# Shaping a minibinder for ribosomal protein uL18

The target is bacterial uL18, a protein of the large ribosomal subunit. The site is a surface of β-strands, bordered by loops and a helix, where exposed tyrosines lie among polar and charged side chains. An 81-residue minibinder meets it mainly through its second and third helices.

Target sequence: MKNKKLLKKELRKKRIRSKIQGSDKKPRLSVYRSSKHIYAQVINDSKSETLVSVNDREVKDEKKRSKMEIALESGKIIAQKAIKQKIHEVVFDRNGNKYHGRVKALAEGAREGGLKF

Starting binder: SEEDERLRRAIREVLARHRGELERLIARPDPTADETMKIKMRVDDEVEEVAKALDPEAARRMFIIAMEMHEELVREIKAAQ

In silico complex, binder last:
Amino acid sequence: MKNKKLLKKELRKKRIRSKIQGSDKKPRLSVYRSSKHIYAQVINDSKSETLVSVNDREVKDEKKRSKMEIALESGKIIAQKAIKQKIHEVVFDRNGNKYHGRVKALAEGAREGGLKF
Amino acid sequence: SEEDERLRRAIREVLARHRGELERLIARPDPTADETMKIKMRVDDEVEEVAKALDPEAARRMFIIAMEMHEELVREIKAAQ
């Protein structure tokens, strides 16, 4: 006999399995975009654990950079963080955003920084 | 360093205001890192308000520290549950 809490948990697990998921061996690079900022995380979904992350506010303000340039550099930064933790290969998750603009720039920066996906 | 310790104290105050929400979220049956990221985005907005009076390099260092402290807090809460 299952109580309502256990049934609810099973339904959520089914819904989660239909999404892009990362693992211990191939974590998920997830990108979040607002009007002003872009963020990214490398996630081990099997443990619900953020392994590394980046906020575009971490980009050094040495010259006035465009949002696209900042997104590219953010991608390089999260790749560097991931590689320091021996993560070289990920599954890319654009969270419904088009592969375009800042999302694309971040992904290209992550590839330039050494991440494979 | 002493400057980093002052920054950490300010960030700790911001995180304390969000700890209860993080605890409730992480206690759910199937929490995700995506959901905790939404809280982190709000934390960063509050840190930005604190950082407005700092020079750009100090502000950037503060955001890096805030990210580290947020991740540590999430791990602490998960370990306690």

All structures here, and all judgments of whether a mutation helps, harms or preserves binding, are computed rather than measured. Each mutant is built from and compared with the baseline, the best design so far.

## 1. K40A/F63L

What happens if binder Lys40 in helix 2 and Phe63 in helix 3 both shrink?

Result: The predicted effect is strongly negative. In the starting design, Lys40 only grazes target Ser53, while Phe63 rests against target Arg57. The mutant cannot be placed reliably, so neither mutation can be singled out, and the baseline stays.

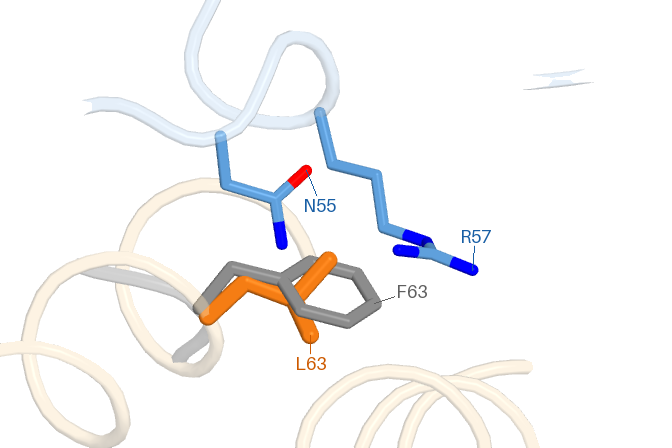
F63L, overlaid on the earlier pose near target Asn55 and Arg57, with the old side chain gray, the new one orange and target residues blue. In every panel, a dashed line is a polar contact in that particular model; the text counts only contacts that most of the models share.

## 2. M41W

How does a bulky tryptophan fare in place of binder Met41 in helix 2?

Result: The predicted effect is roughly neutral, leaving the baseline unchanged. Methionine touches target Tyr39, and tryptophan reaches Tyr32 as well. However, binder Met37, Ile64 and Met67 lose some packing, which may cancel the gain.

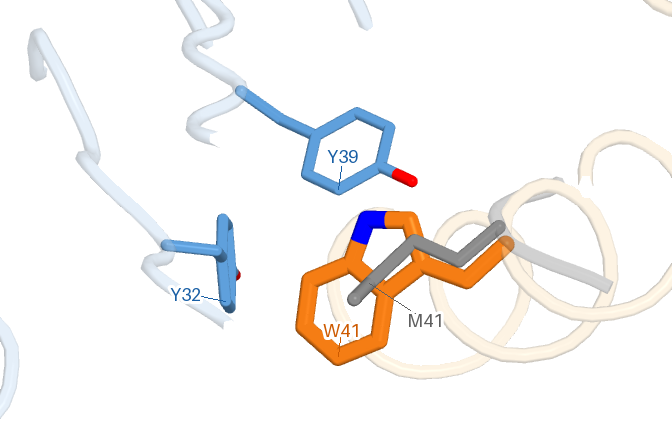
M41W beside target Tyr32 and Tyr39.

## 3. A33P/K38L

What follows when the binder's helix 2 takes a proline near its start and a leucine further along?

Result: The predicted effect is strongly positive, and this mutant becomes the baseline. Pro33 keeps alanine's backbone hydrogen bond to target Gln41 and its packing against Ile43, and also reaches target Ser48 and Glu49. Its ring may fill space while steadying the first helical turn. Neither lysine nor leucine at binder position 38 makes lasting target contact, but the two mutations' contributions cannot be separated.

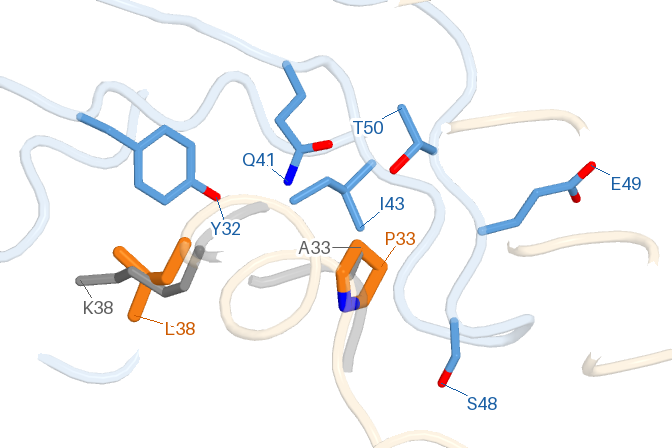
A33P/K38L with target Tyr32, Gln41, Ile43, Ser48, Glu49 and Thr50.

## 4. D45E/E71R

Suppose binder Asp45 in helix 2 lengthens and Glu71 in helix 3 reverses charge. Which way does the prediction move?

Result: The predicted effect is negative. Glu45 trades aspartate's salt bridge with target Arg57 for hydrogen bonds to Ser34 and Tyr39 and contact with His37. Arg71 loses glutamate's hydrogen bond to target Ser53. The binder shifts, and its Arg60 leaves target Glu58 and Lys60. The new contacts apparently fail to repay these losses.

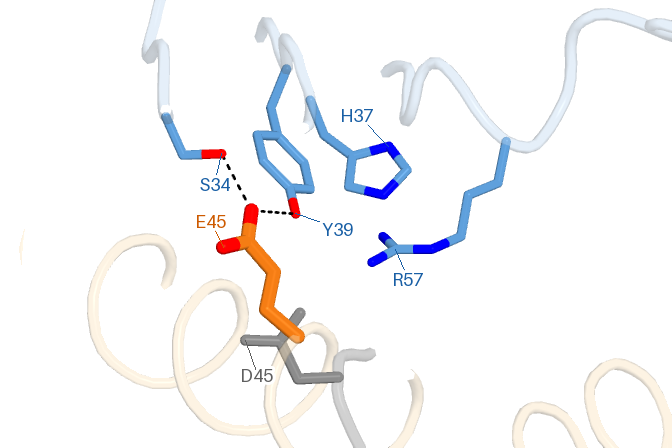
D45E among target Ser34, His37, Tyr39 and Arg57.

## 5. K40R

Does it matter whether lysine or arginine carries the charge at binder position 40?

Result: It does, and the predicted effect is negative. Lysine brushes target Asn55, whereas arginine forms a hydrogen bond with target Ser53. Binder Met67 meanwhile loses contact with Asn55, so the added bond may come at the expense of neighboring packing.

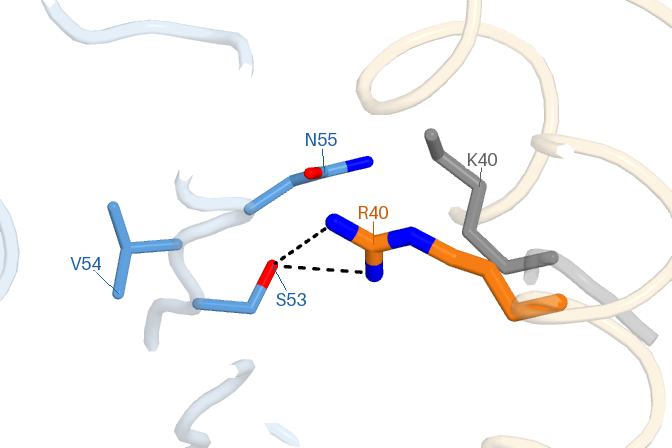
K40R near target Ser53, Val54 and Asn55.

## 6. D44K/R60W

What if binder Asp44 in helix 2 becomes lysine and Arg60 in helix 3 becomes tryptophan?

Result: The pair has a strongly negative predicted effect. In the baseline, Asp44 hydrogen-bonds to target Tyr39 and Asn55, while Arg60 bonds to the backbone of target Glu58 and lies against Glu58 and Lys60. No dependable complex emerges for the mutant, so the cost of each mutation is unknown.

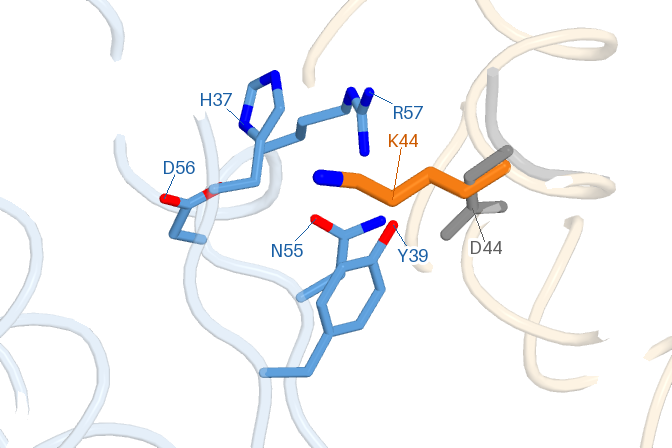
D44K, overlaid on the earlier pose near target Tyr39, Asn55 and Arg57.

## 7. M37V/R60I

How do β-branched side chains suit binder positions 37 and 60?

Result: The predicted effect is strongly negative. Met37, in helix 2, normally spans target Tyr32, Tyr39 and Gln41. Valine is shorter, and isoleucine lacks arginine's hydrogen-bonding groups. Either could matter, but the mutant's placement is too uncertain to tell.

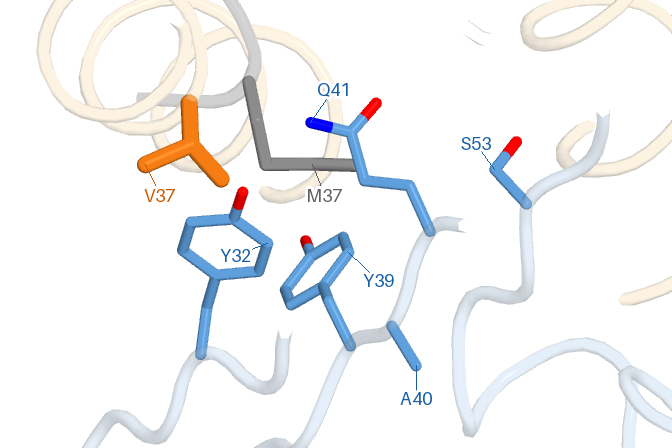
M37V, overlaid on the earlier pose near target Tyr32, Tyr39 and Gln41.

## 8. F63S

What comes of exchanging the ring of binder Phe63 for a small hydroxyl side chain?

Result: A large negative effect is predicted. Phenylalanine lies against target Arg57, but serine finds no steady partner, and binder Arg60 also lets go of target Glu58 and Lys60. Aromatic rings pair well with arginine, and this one may help seat helix 3.

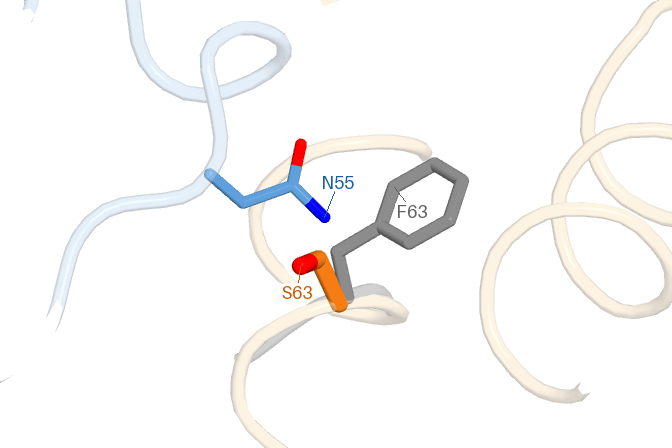
F63S near target Asn55, with the old binder overlaid on the new pose.

## 9. M37L/M41F

Can other hydrophobic residues stand in for binder Met37 and Met41?

Result: For this pair, the predicted effect is strongly negative. Leu37 retains methionine's contacts with target Tyr32, Tyr39 and Gln41. Met41 touches both tyrosines in this baseline, while Phe41 touches only Tyr39. That modest difference hardly explains so large a drop.

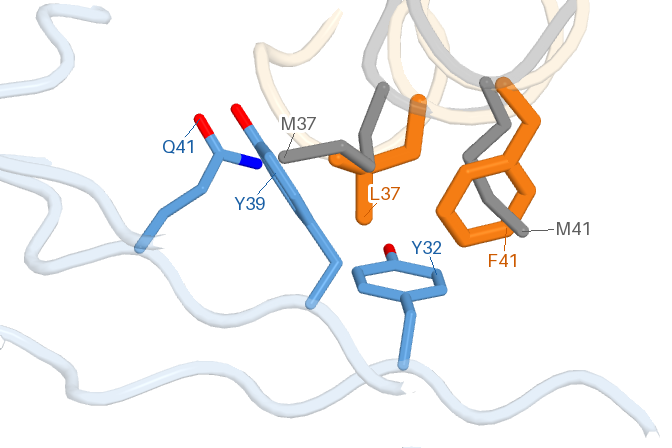
M37L/M41F against target Tyr32, Tyr39 and Gln41, with the old binder overlaid on the new pose.

## 10. D44W

How does the interface respond when binder Asp44 becomes a large aromatic residue?

Result: The predicted effect is negative, and by a wide margin. Tryptophan packs against target Tyr39 and Asn55, where aspartate makes hydrogen bonds, and adds a backbone hydrogen bond with Arg57. Other bonds form nearby, but binder Pro31 loses target Ser48 and binder Arg60 loses target Glu58. Fitting the ring may loosen both ends of the interface.

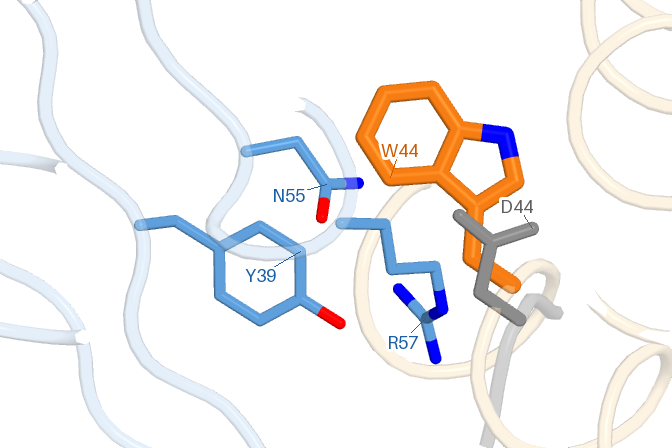
D44W beside target Tyr39, Asn55 and Arg57, with the old binder overlaid on the new pose.

## 11. P33Y/D34V

What if tyrosine and valine replace binder Pro33 and Asp34, early in helix 2?

Result: The predicted effect is strongly negative, and no trustworthy arrangement is found. Baseline Asp34 forms a salt bridge with target Arg28 and hydrogen bonds with Ser30 and Tyr32, despite lying near target Asp45 and Asp93. Valine's side chain can make none of these bonds, though the loss of proline may also contribute.

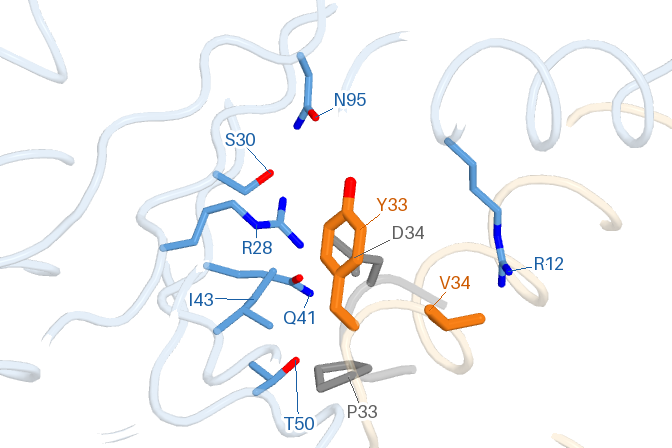
P33Y/D34V with target residues including Arg28, Ser30, Gln41 and Ile43.

## 12. R60Q

Is uncharged glutamine interchangeable with arginine at binder position 60?

Result: The swap has a strongly negative predicted effect. Glutamine preserves both the hydrogen bond to the backbone of target Glu58 and the packing against Glu58 and Lys60. Binder Met67 loses target Asn55, but the contacts leave the size of the penalty unexplained.

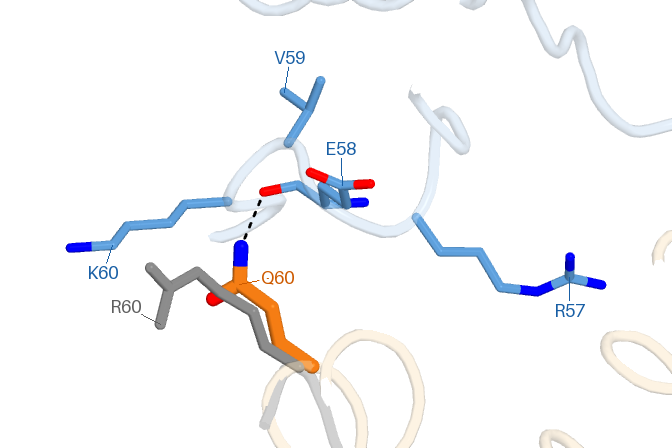
R60Q near target Arg57, Glu58, Val59 and Lys60, with the old binder overlaid on the new pose.

## 13. M41F

What does phenylalanine at binder position 41 do on its own?

Result: Its predicted effect is strongly negative. Like methionine, it touches target Tyr32 and Tyr39. Binder Leu38 gains contact with Tyr32, while binder Met67 loses target Ser53 and Val54. Since the larger tryptophan is tolerated in the starting design, a particular misfit seems likelier than bulk alone.

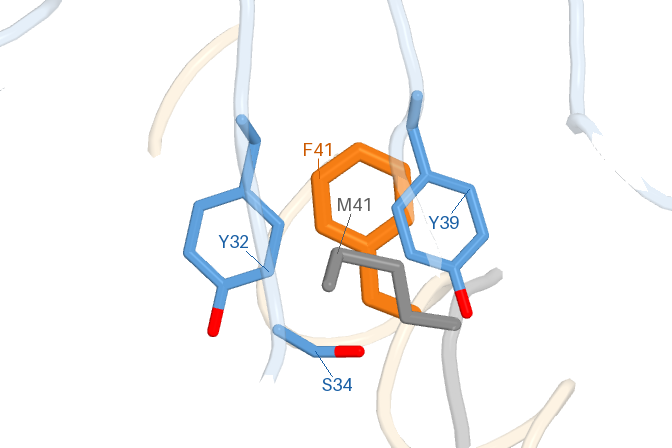
M41F beside target Tyr32, Ser34 and Tyr39.

## 14. P31H

What happens when histidine replaces binder Pro31, in the loop before helix 2?

Result: The predicted effect is positive, making this the new baseline. His31 keeps the backbone hydrogen bond with target Ser48, and binder Glu71 gains packing against target Thr50. Releasing proline's backbone constraint may let the binder settle differently, although no new histidine contact accounts for the gain.

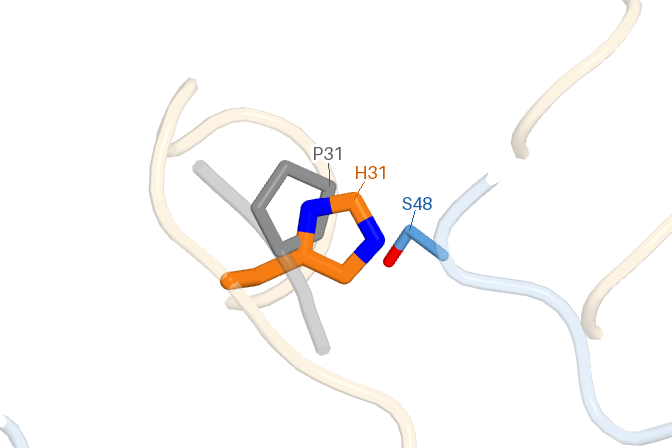
P31H next to target Ser48.

## 15. F63S

With His31 in place, how does serine fare at binder position 63?

Result: The predicted effect is negative, though milder than in mutant 8. This time serine keeps contact with target Arg57. Binder Met67 gains target Glu58, but binder Asp44 loses its bond to target Tyr39 and binder Glu71 leaves target Thr50. Merely touching Arg57 seems not to replace the ring.

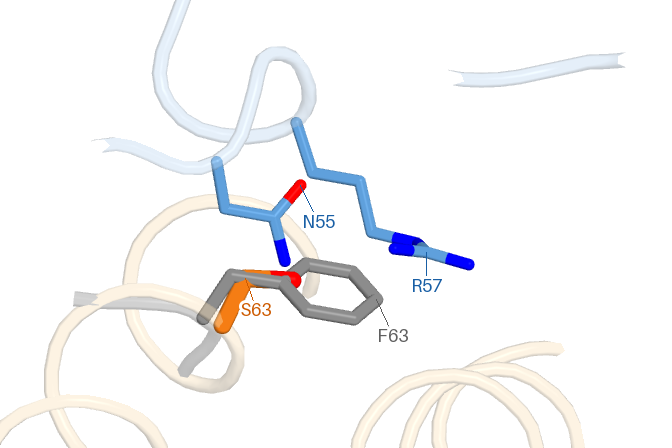
F63S near target Asn55 and Arg57.

## 16. D30Y/D44V

What if binder Asp30 in the loop becomes tyrosine while Asp44 becomes valine?

Result: Together they have a strongly negative predicted effect. Position 30 has no lasting target contact before or after. Val44 only skims target Tyr39 and Arg57, without aspartate's hydrogen bonds. The binder moves, parting His31 from target Ser48 and Arg60 from target Glu58. Valine is a plausible cause, but is not tested alone.

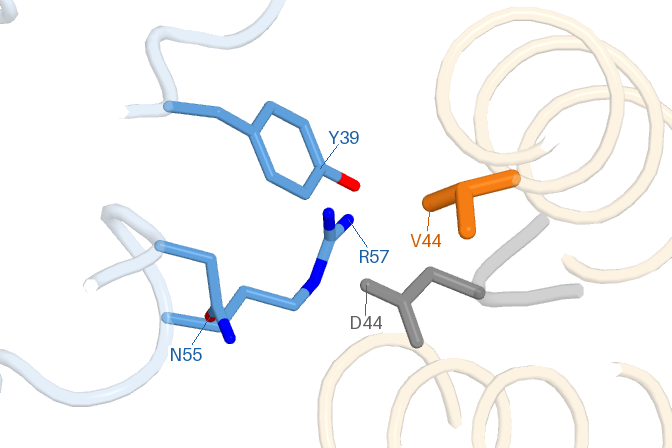
D44V with target Tyr39, Asn55 and Arg57.

## 17. K40T/M67T

How do threonines serve in place of binder Lys40 in helix 2 and Met67 in helix 3?

Result: The predicted effect is strongly negative. Met67 lies across target Ser53, Val54 and Asn55, and Lys40 just reaches Asn55, whereas neither threonine holds a contact. The binder shifts, gaining salt bridges from helix 2 but losing packing along helix 3. One or both threonines may be too short.

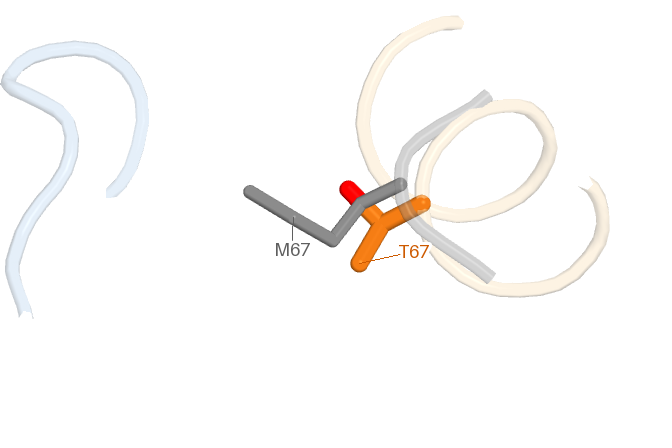
M67T, with the old binder overlaid on the new pose and no target residue close enough to draw.

## 18. D44M

What does flexible, nonpolar methionine do in place of binder Asp44?

Result: A negative effect is predicted. Methionine loses the hydrogen bonds to target Tyr39 and Asn55 and scarcely reaches Tyr39. Despite new contacts with target Ser34 and His37, binder Asp45 loses its salt bridge to target Arg57, and binder Arg60 leaves target Glu58. Aspartate's bonds may help keep these other partners aligned.

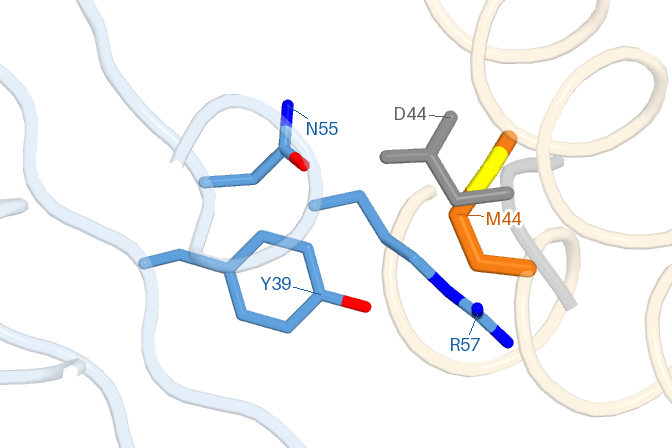
D44M beside target Tyr39, Asn55 and Arg57.

## What uL18 wants from a binder

The best design is mutant 14, carrying P31H/A33P/K38L. Its predicted gain over the start is large, and its interface is modelled with confidence.

Final binder: SEEDERLRRAIREVLARHRGELERLIARPDHTPDETMLIKMRVDDEVEEVAKALDPEAARRMFIIAMEMHEELVREIKAAQ

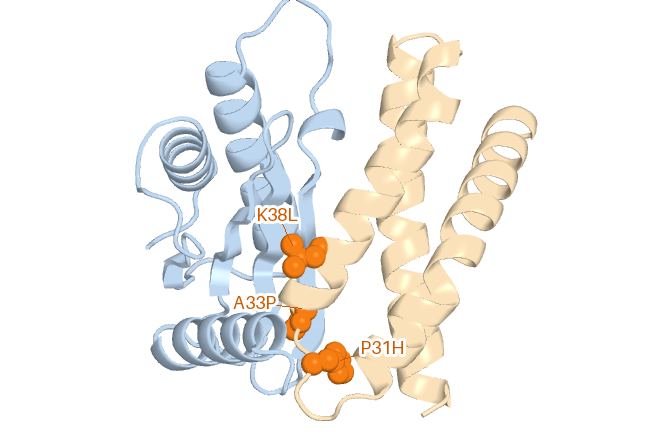
The final complex, with the target pale blue, the binder pale orange and side chains that differ from the start as orange spheres.

Around the start of helix 2, the predictions favor His31 and the pair Pro33 and Leu38, with the proline against target Ile43, Ser48 and Glu49. Binder Asp34 pairs with target Arg28, and Met37 and Met41 cover target Tyr32 and Tyr39, although positions 34 and 37 are never varied alone.

Further along, they favor a short acidic residue, Asp44, bonded to target Tyr39 and Asn55, while binder Asp45 and Glu48 form salt bridges with target Arg57. In helix 3, they favor arginine at 60 against target Glu58 and phenylalanine at 63 against target Arg57. The long side chain of Met67 probably matters too, since several poorer mutants disturb its packing on the target strand from Ser53 to Asn55.

The predictions argue against hydrophobic residues at binder position 44, phenylalanine at 41, serine at 63, and even the mild-looking K40R and R60Q. They favor keeping both helices seated together, because contacts gained along helix 2 repeatedly fail to improve a design that loses others along helix 3.